Engineer: The target is an SH3 domain-containing protein from Pedobacter.

Target sequence: MVNKKSSSVGKGGFANDLVEPLSVVRVKEINLHSGPGLSYPVIEKLKLNQKLKRLAKKGKWARVKVSSSGTLGYCKLEGIK

Starting antibody Fv: VH: QVQLVQSGAEVKKPGSSVKVSCKASGGTFNNYFISWVRQAPGQGLEWMGWINVTVGSKNYAQKFQGRVIITADESSNTAYMELNSLKSEDTAVYYCAKNGLLYDGSSIIYDPFVLGIWGQGTMVTVSS VL: DIVLTQTPLSLPVSLGDQASISCRSSQSLLDDFGDNLLHWYLQKPGQSPKLLIYKASNRASGVPDRFSGSGSGTDFTLKISRVEAEDLGVYFCSQPMHAPGLTFGAGTKLELK

Computed backbone of the complex, before any changes:
Amino acid sequence: MVNKKSSSVGKGGFANDLVEPLSVVRVKEINLHSGPGLSYPVIEKLKLNQKLKRLAKKGKWARVKVSSSGTLGYCKLEGIK
Amino acid sequence: QVQLVQSGAEVKKPGSSVKVSCKASGGTFNNYFISWVRQAPGQGLEWMGWINVTVGSKNYAQKFQGRVIITADESSNTAYMELNSLKSEDTAVYYCAKNGLLYDGSSIIYDPFVLGIWGQGTMVTVSS
Amino acid sequence: DIVLTQTPLSLPVSLGDQASISCRSSQSLLDDFGDNLLHWYLQKPGQSPKLLIYKASNRASGVPDRFSGSGSGTDFTLKISRVEAEDLGVYFCSQPMHAPGLTFGAGTKLELK
Repeated sequence: MVNKKSSSVGKGGFANDLVEPLSVVRVKEINLHSGPGLSYPVIEKLKLNQKLKRLAKKGKWARVKVSSSGTLGYCKLEGIK
Repeated sequence: QVQLVQSGAEVKKPGSSVKVSCKASGGTFNNYFISWVRQAPGQGLEWMGWINVTVGSKNYAQKFQGRVIITADESSNTAYMELNSLKSEDTAVYYCAKNGLLYDGSSIIYDPFVLGIWGQGTMVTVSS
Repeated sequence: DIVLTQTPLSLPVSLGDQASISCRSSQSLLDDFGDNLLHWYLQKPGQSPKLLIYKASNRASGVPDRFSGSGSGTDFTLKISRVEAEDLGVYFCSQPMHAPGLTFGAGTKLELK
């Protein structure tokens, strides 16, 4: 069942996006973190125009899947489009 | 289904180096993070570092920075951990561990720091 | 740096007992998405560690439902409702969130009386 639902607040919740929007990195370089915060280790550096699948968002953070590697990670929303 | 098979036990002298291999079988390199964790006799678990085998990015625990080199060969599905300038306190079992598969109710997710699959361990003994 | 404190360090039991193991973190493990980044591993005698529980309360594939995890923030508990011989070994909690990086508690040895 496909549904489009926005969830900006809730315990343990992510915005559940059943359509996987394709995004690209829109700045020269951004950090991919292992969790949604600056305190989480950087697991990869992503470059301009690198393709991502956006899986969820909350606050300033997106949960993404790097299209080329399949790596799950978190980056700031402001760095992708 | 994925299994990690490590190289055999080693006996080393202080000041030398050791290189432990970790070969994945029954799976692919896709979404492939390998962490190295050691355990001294009778002690707990100590993380040494990780490598994202797919893209080559890596990170070392600060304690081992400058002594550890973690590498991977995608063509052979093998990761390596080399520890230099060995000391007696480096005597331990060295494990490799792969991120596990998670299921969020609709899709498969790879989480780098949930260590779902472990190798059998490699005993490294450092003695004079 | 973060400290994970496990109690007790040794837990003698009889088969069929309920067992309860605590892990306390010096810093909160609750992330901005509401997940508690605390994982549990079991190392049976002579074996490698094995994932039991991820994100505080989720059983890994193949883990029997007699294992349950609970807790949030800084205080976490692993419970075994009826201990079986295959459950004996050392239980480690682990966190990936805070400096100095991926860390483990000292372990709790579950052993027969």

Analyst: All structures and binding outcomes here are computer predictions, not measurements.

Engineer: Numbering each chain sequentially, with H: for heavy, L: for light and no prefix for the target, what do L:Leu37 to Phe and L:His98 to Arg do?

Analyst: Together they are computed to be favorable, and this becomes the template. The starting antibody has no reliable docking position, but now L:Phe37 in CDR-L1 rests on Tyr40 in a target loop, while L:Arg98 in CDR-L3 grazes Ser39 and Tyr40. The aromatic pairing may help, though this round cannot separate the mutations.

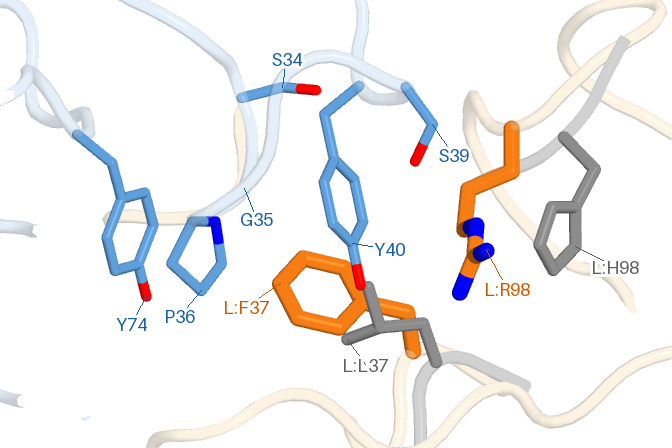
L:Leu37 to Phe and L:His98 to Arg near Pro36, Ser39 and Tyr40, with old side chains gray, new ones orange and target residues blue. Here and below, any dashes link polar atoms that lie close in one sampled model; the text follows the consensus of the predictions, so the two can differ.

Engineer: What about L:Asp31 to Glu?

Analyst: It is computed to be neutral, so the template stays. Either acid in this CDR-L1 position lies against Pro36, and L:Phe33 adds a contact with Ala62 to no clear benefit.

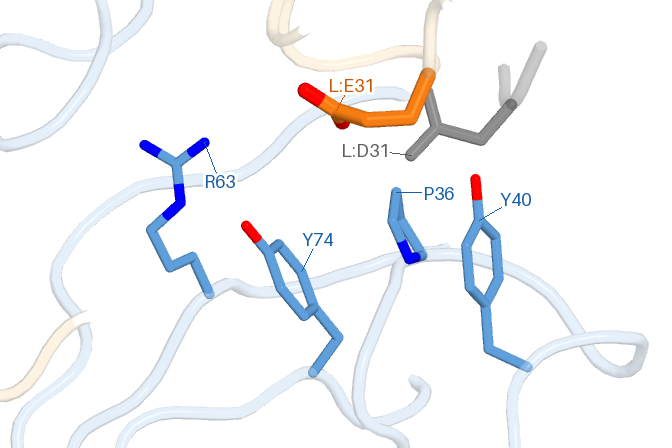
L:Asp31 to Glu near Pro36 and Arg63.

Engineer: And H:Asn31 to Asp with L:Tyr54 to Phe?

Analyst: That pair is computed to be strongly unfavorable, leaving no dependable pose. In the template, H:Asn31 of CDR-H1 sits against Thr71, while the framework residue L:Tyr54 has no consistent target contact. Either the added charge or the lost hydroxyl could be responsible.

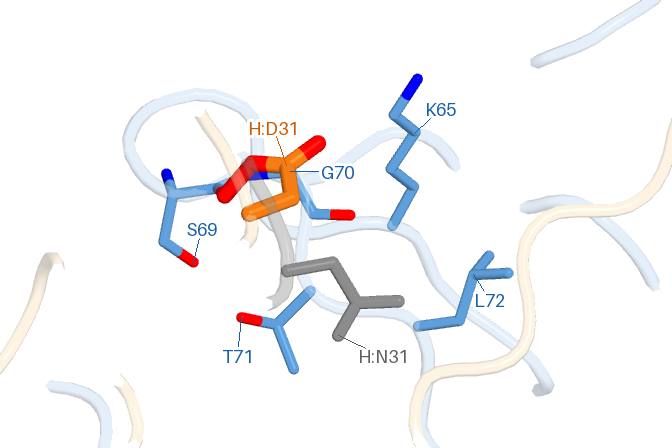
H:Asn31 to Asp near Gly70, Thr71 and Leu72.

Engineer: Suppose L:Asp31 to Glu comes with H:Ile108 to Ala.

Analyst: The computed effect is negligible, and neither is kept. In CDR-H3, H:Ile108 only brushes Lys65, whereas the alanine hydrogen-bonds to it through the backbone. L:Glu31 keeps Pro36 and reaches Arg63 for a salt bridge. Extra polar contacts need not improve a design, perhaps because they replace bonds to water.

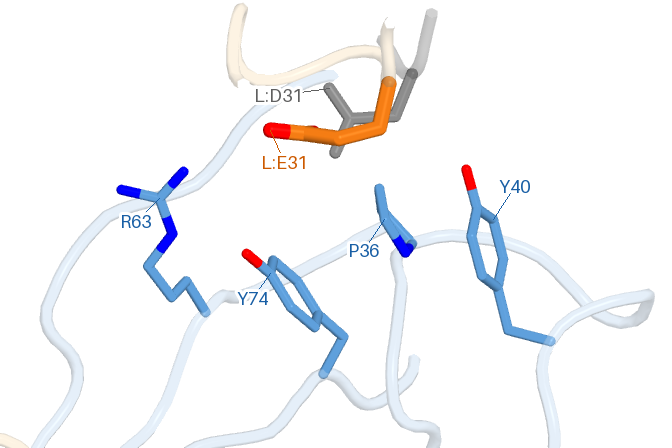
L:Asp31 to Glu beside Pro36 and Arg63.

Engineer: How do H:Val55 to Thr and L:Asp32 to Ala fare?

Analyst: They are computed to be unfavorable. The pose moves, CDR-H2 position 55 loses its packing on Glu44, and H:Ser57 loses its hydrogen bond to the Ile43 backbone. L:Asp32 skims Pro36 and Lys58, the alanine only Lys58. Either mutation might start the slippage.

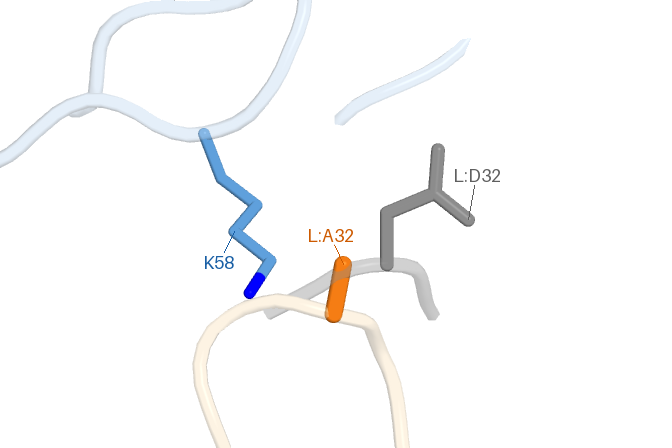
L:Asp32 to Ala near Lys58.

Engineer: What happens with H:Phe33 to Ala, H:Asp104 to Glu, L:Asp32 to Thr and L:Phe33 to Pro?

Analyst: The set is computed to be highly unfavorable, with no credible placement. H:Phe33 in CDR-H1 covers Ile43 and Thr71 in the template. L:Phe33 nestles among Pro36, Ala56, Lys57, Lys58, Trp61, Arg63 and Tyr74. Losing those rings seems likelier to matter than changing the acids, which make little or no contact, but nothing is isolated.

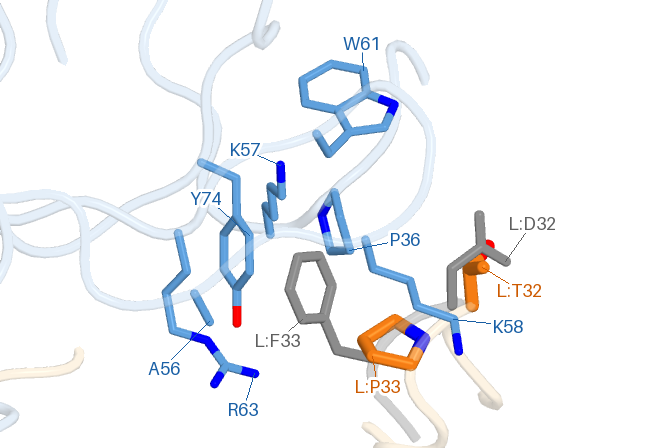
L:Phe33 to Pro and L:Asp32 to Thr, overlaid on the template pose near Pro36, Trp61 and Arg63.

Engineer: What does H:Phe113 to Gly do?

Analyst: This mutation is computed to be unfavorable. The CDR-H3 ring lies on Ser34 and Ile43, and glycine holds neither. The antibody shifts, gaining contacts with Gly70 and Leu72, but H:Trp50 leaves Ile43 and H:Phe33 leaves Thr71. The ring probably helps seat the heavy chain.

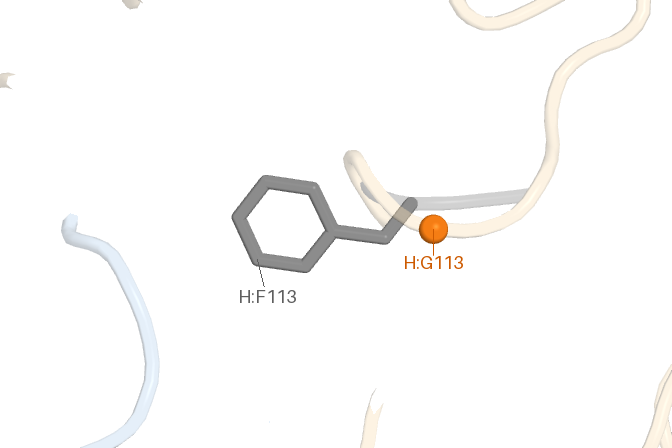
H:Phe113 to Gly, with the old binder overlaid on the new pose and no target residue near enough to draw.

Engineer: Take H:Asp104 to Pro, H:Ile109 to Leu, L:Phe33 to Trp and L:Phe37 to Leu.

Analyst: These are computed to be very unfavorable, and the pose becomes uncertain. The light mutations enlarge the ring at Trp61 and remove the one on Tyr40. In the template, H:Ile109 just reaches Leu72 and H:Asp104 has no steady partner, though proline could reshape CDR-H3. The cause remains open.

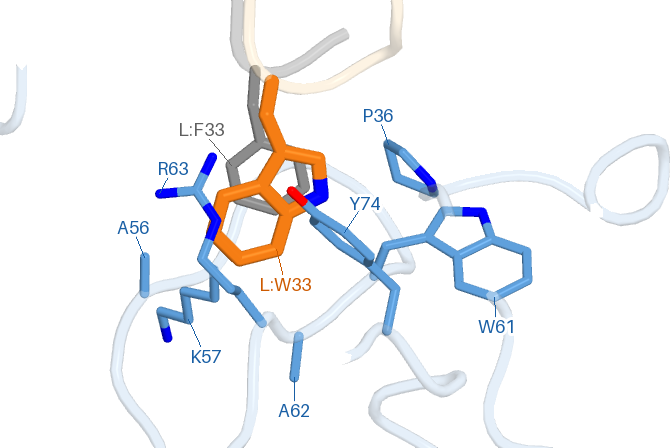
L:Phe33 to Trp, overlaid on the template pose near Pro36, Trp61 and Tyr74.

Engineer: And H:Ser57 to Asp, H:Asp104 to Glu, L:Asp31 to Gly and L:Phe33 to Tyr?

Analyst: The combination is computed to be severely unfavorable, without a trustworthy pose. Aspartate is a poor substitute if H:Ser57 donates its hydrogen bond to the Ile43 backbone. Glycine removes the side chain on Pro36, and tyrosine adds a hydroxyl to a closely surrounded ring. Any could contribute.

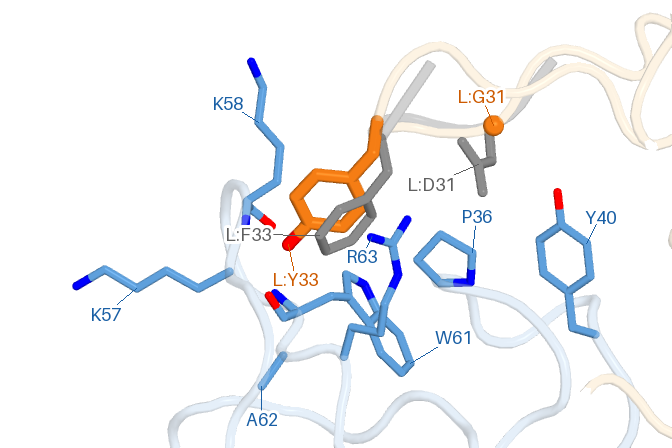
L:Phe33 to Tyr and L:Asp31 to Gly, overlaid on the template pose near Pro36, Trp61 and Arg63.

Engineer: What about just L:Phe33 to Tyr and L:Tyr54 to Phe?

Analyst: This too is computed to be strongly unfavorable, and no clear pose emerges. The pocket by Trp61 may lack room for a hydroxyl. However, L:Tyr54 to Phe also appeared in an earlier large loss, so it stays suspect despite its lack of steady contact.

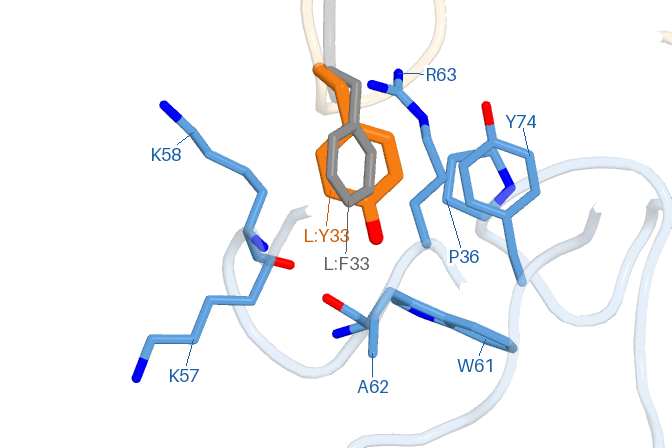
L:Phe33 to Tyr, overlaid on the template pose near Trp61, Ala62 and Arg63.

Engineer: How does H:Asn31 to Asp do alone?

Analyst: By itself it is computed to be highly unfavorable, and the docking turns unreliable. It is therefore enough to account for the loss seen when it was paired. Asparagine meets Thr71 on an uncharged stretch, where a carboxylate may shed water without compensation, though one packing contact hardly explains so large an effect.

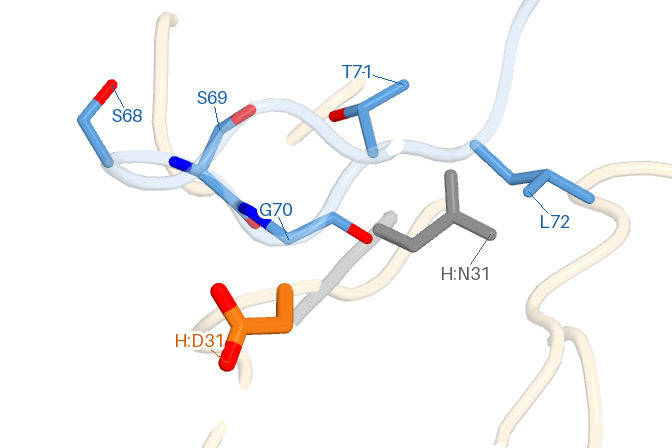
H:Asn31 to Asp near Ser69, Gly70 and Thr71.

Engineer: What comes of L:Arg98 to Lys?

Analyst: It is computed to make no real difference, so arginine stays. The pose shifts, and lysine grazes Ser39 but not Tyr40. That contact appears dispensable.

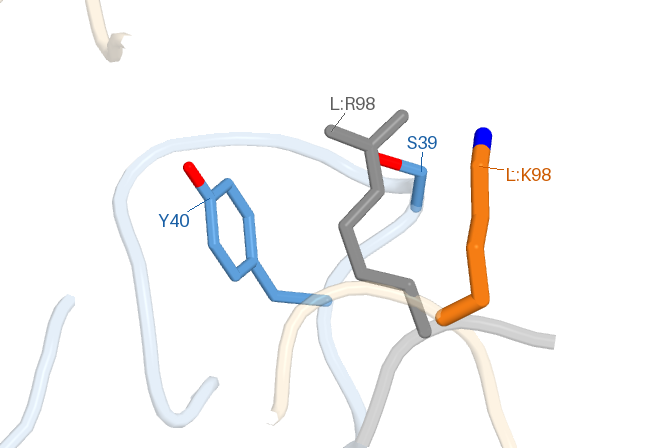
L:Arg98 to Lys near Ser39 and Tyr40.

Engineer: And H:Leu102 to Ile?

Analyst: Computed binding is essentially unchanged, and the template stands. Neither CDR-H3 side chain consistently touches the target. A shifted pose lets H:Asn31 hydrogen-bond to Thr71 and brings H:Phe113 and L:Ala99 onto Pro41, without net gain.

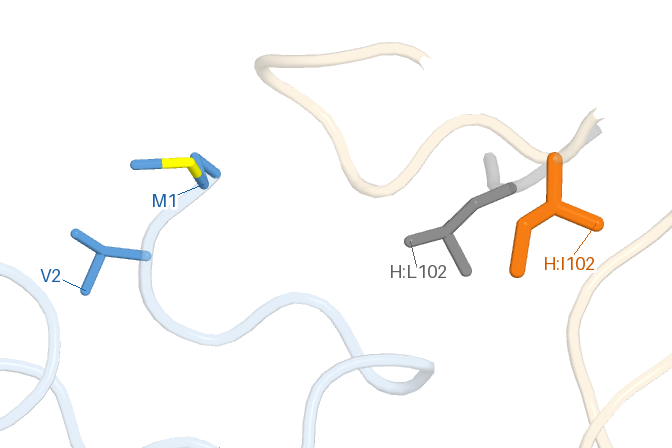
H:Leu102 to Ile near Met1 and Val2.

Engineer: What about L:Arg98 to Thr?

Analyst: That is computed to be neutral and is not kept. Threonine brushes Ser39 and Pro41 in a shifted pose. Neither length nor positive charge seems necessary here, which hints that L:Phe37 mattered more in the first round.

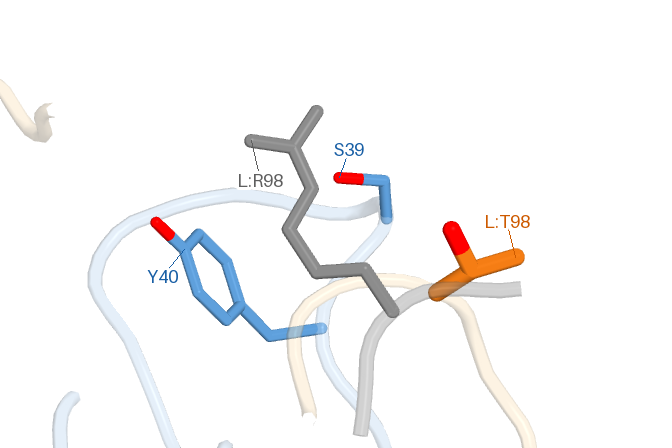
L:Arg98 to Thr near Ser39 and Tyr40.

Engineer: How about H:Leu102 to Tyr with L:Asp35 to His?

Analyst: The pair is computed to be very unfavorable, with no settled pose. L:Asp35 in CDR-L1 forms a salt bridge with Arg63 that histidine cannot replace. That is a plausible cause, although the bulkier tyrosine could also disturb CDR-H3.

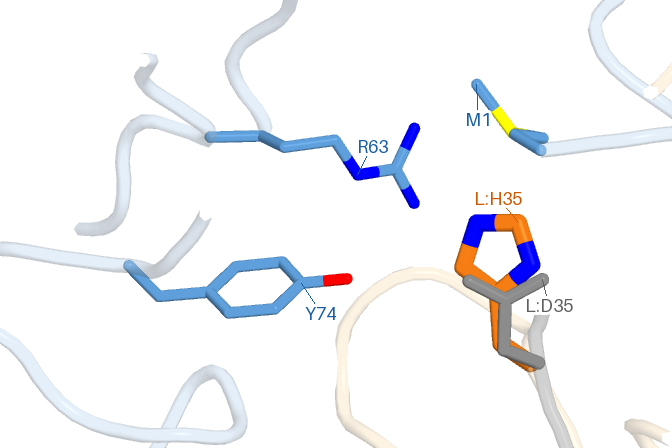
L:Asp35 to His, overlaid on the template pose near Arg63 and Tyr74.

Engineer: And L:Phe33 to Trp alone?

Analyst: It is computed to be unfavorable, and the placement is no longer reliable. Phenylalanine fits among Pro36, Trp61, Tyr74 and the long side chains of Lys57, Lys58 and Arg63. Indole may be too large, suggesting that shape matters as well as aromaticity.

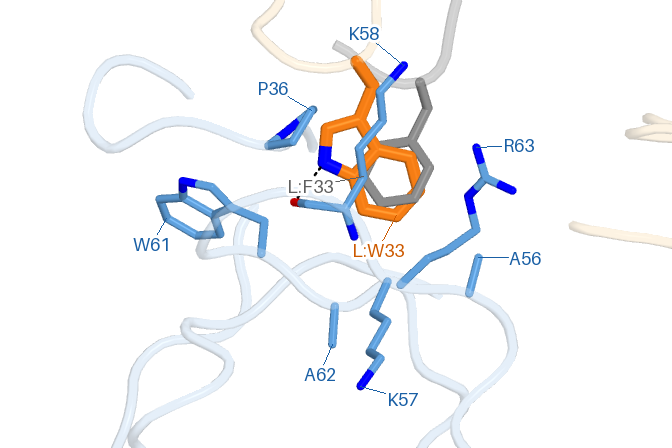
L:Phe33 to Trp near Pro36, Trp61 and Arg63.

Engineer: What do H:Tyr32 to Asn, H:Ser107 to Glu, H:Ile108 to Ala and H:Pro112 to Val give?

Analyst: The group is computed to be favorable and becomes the template. Where serine had no steady partner, H:Glu107 lies on Leu55 and forms salt bridges with Lys53 and Lys65. H:Val112 packs against Ile43, which proline only grazed. H:Ala108 makes its backbone bond to Lys65, while CDR-H1 position 32 stays out of contact.

Elsewhere, H:Tyr110 pairs backbones with Gly70, H:Asn31 hydrogen-bonds to Thr71 and L:Phe37 gains Tyr74, while H:Phe33 lets go of Thr71, H:Val55 of Glu44 and H:Ser57 of Ile43. An acid between lysines is an appealing explanation, but the credit belongs to the group.

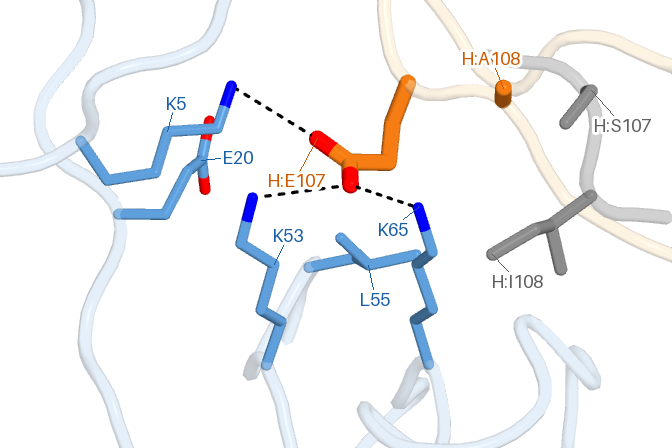
H:Ser107 to Glu and H:Ile108 to Ala near Lys53, Leu55 and Lys65, with the old binder overlaid on the new pose.

Engineer: What about H:Asn99 to Pro?

Analyst: It is computed to be favorable and is carried forward. Neither residue steadily touches the target, so proline may act by stiffening the base of CDR-H3. H:Asp104 now packs on Leu55. The gain comes despite H:Asn31 losing its hydrogen bond to Thr71 and L:Lys55 approaching the like-charged Arg63.

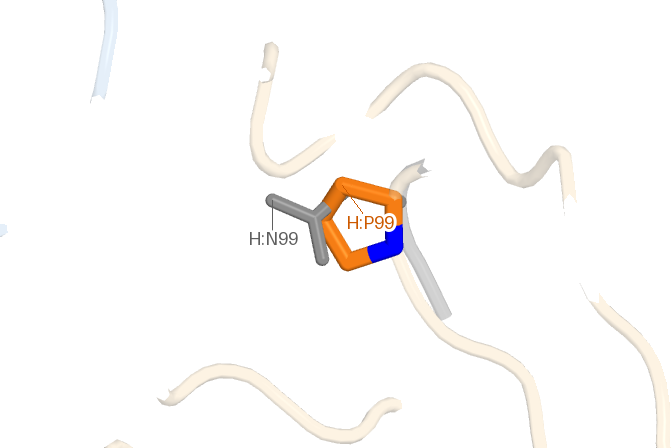
H:Asn99 to Pro, with no target residue near enough to draw.

Engineer: Which design is best overall?

Analyst: That latest template, which has a confidently modelled interface and is computed to be far more favorable than the start. It carries L:Phe37, L:Arg98, H:Asn32, H:Pro99, H:Glu107, H:Ala108 and H:Val112.

Final sequence: VH: QVQLVQSGAEVKKPGSSVKVSCKASGGTFNNNFISWVRQAPGQGLEWMGWINVTVGSKNYAQKFQGRVIITADESSNTAYMELNSLKSEDTAVYYCAKPGLLYDGSEAIYDVFVLGIWGQGTMVTVSS VL: DIVLTQTPLSLPVSLGDQASISCRSSQSLLDDFGDNFLHWYLQKPGQSPKLLIYKASNRASGVPDRFSGSGSGTDFTLKISRVEAEDLGVYFCSQPMRAPGLTFGAGTKLELK

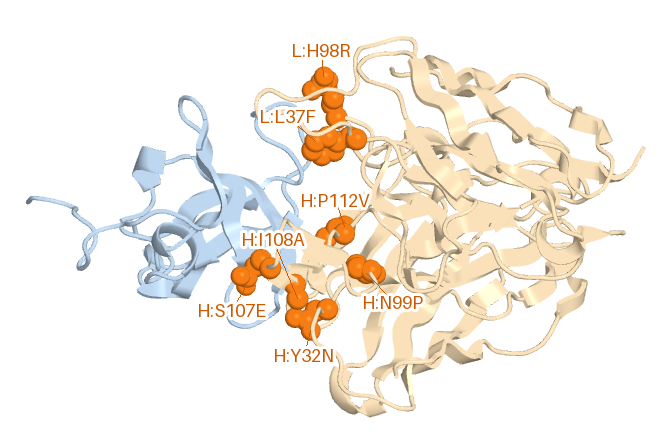
The whole final complex, with the target pale blue, the binder pale orange and side chains that differ from the start as orange spheres.

Engineer: What does this target want from a binder?

Analyst: The predictions favor an interface carried by CDR-L1 and CDR-H3. They favor phenylalanine at L:33 in the pocket by Pro36 and Trp61, with L:Phe37 on Gly35 and Tyr74. Acids meet the basic strands, with L:Asp35 and H:Asp104 at Arg63, and H:Glu107 at Lys53 and Lys65. Nonpolar side chains provide the packing: H:Trp50 and H:Val112 on Ile43, H:Ile109 on Lys65 and Leu72, and H:Phe113 on Ser34 and Pro41. H:Tyr110 pairs its backbone with Gly70 and Leu72, and proline at H:99 appears to support that loop.

L:98 tolerates arginine, lysine or threonine, and L:31 takes either acid. The predictions argue against aspartate at H:31, glycine at H:113 and tryptophan at L:33. Tyrosine or proline at L:33 and histidine at L:35 also look risky, though they appear only alongside other mutations.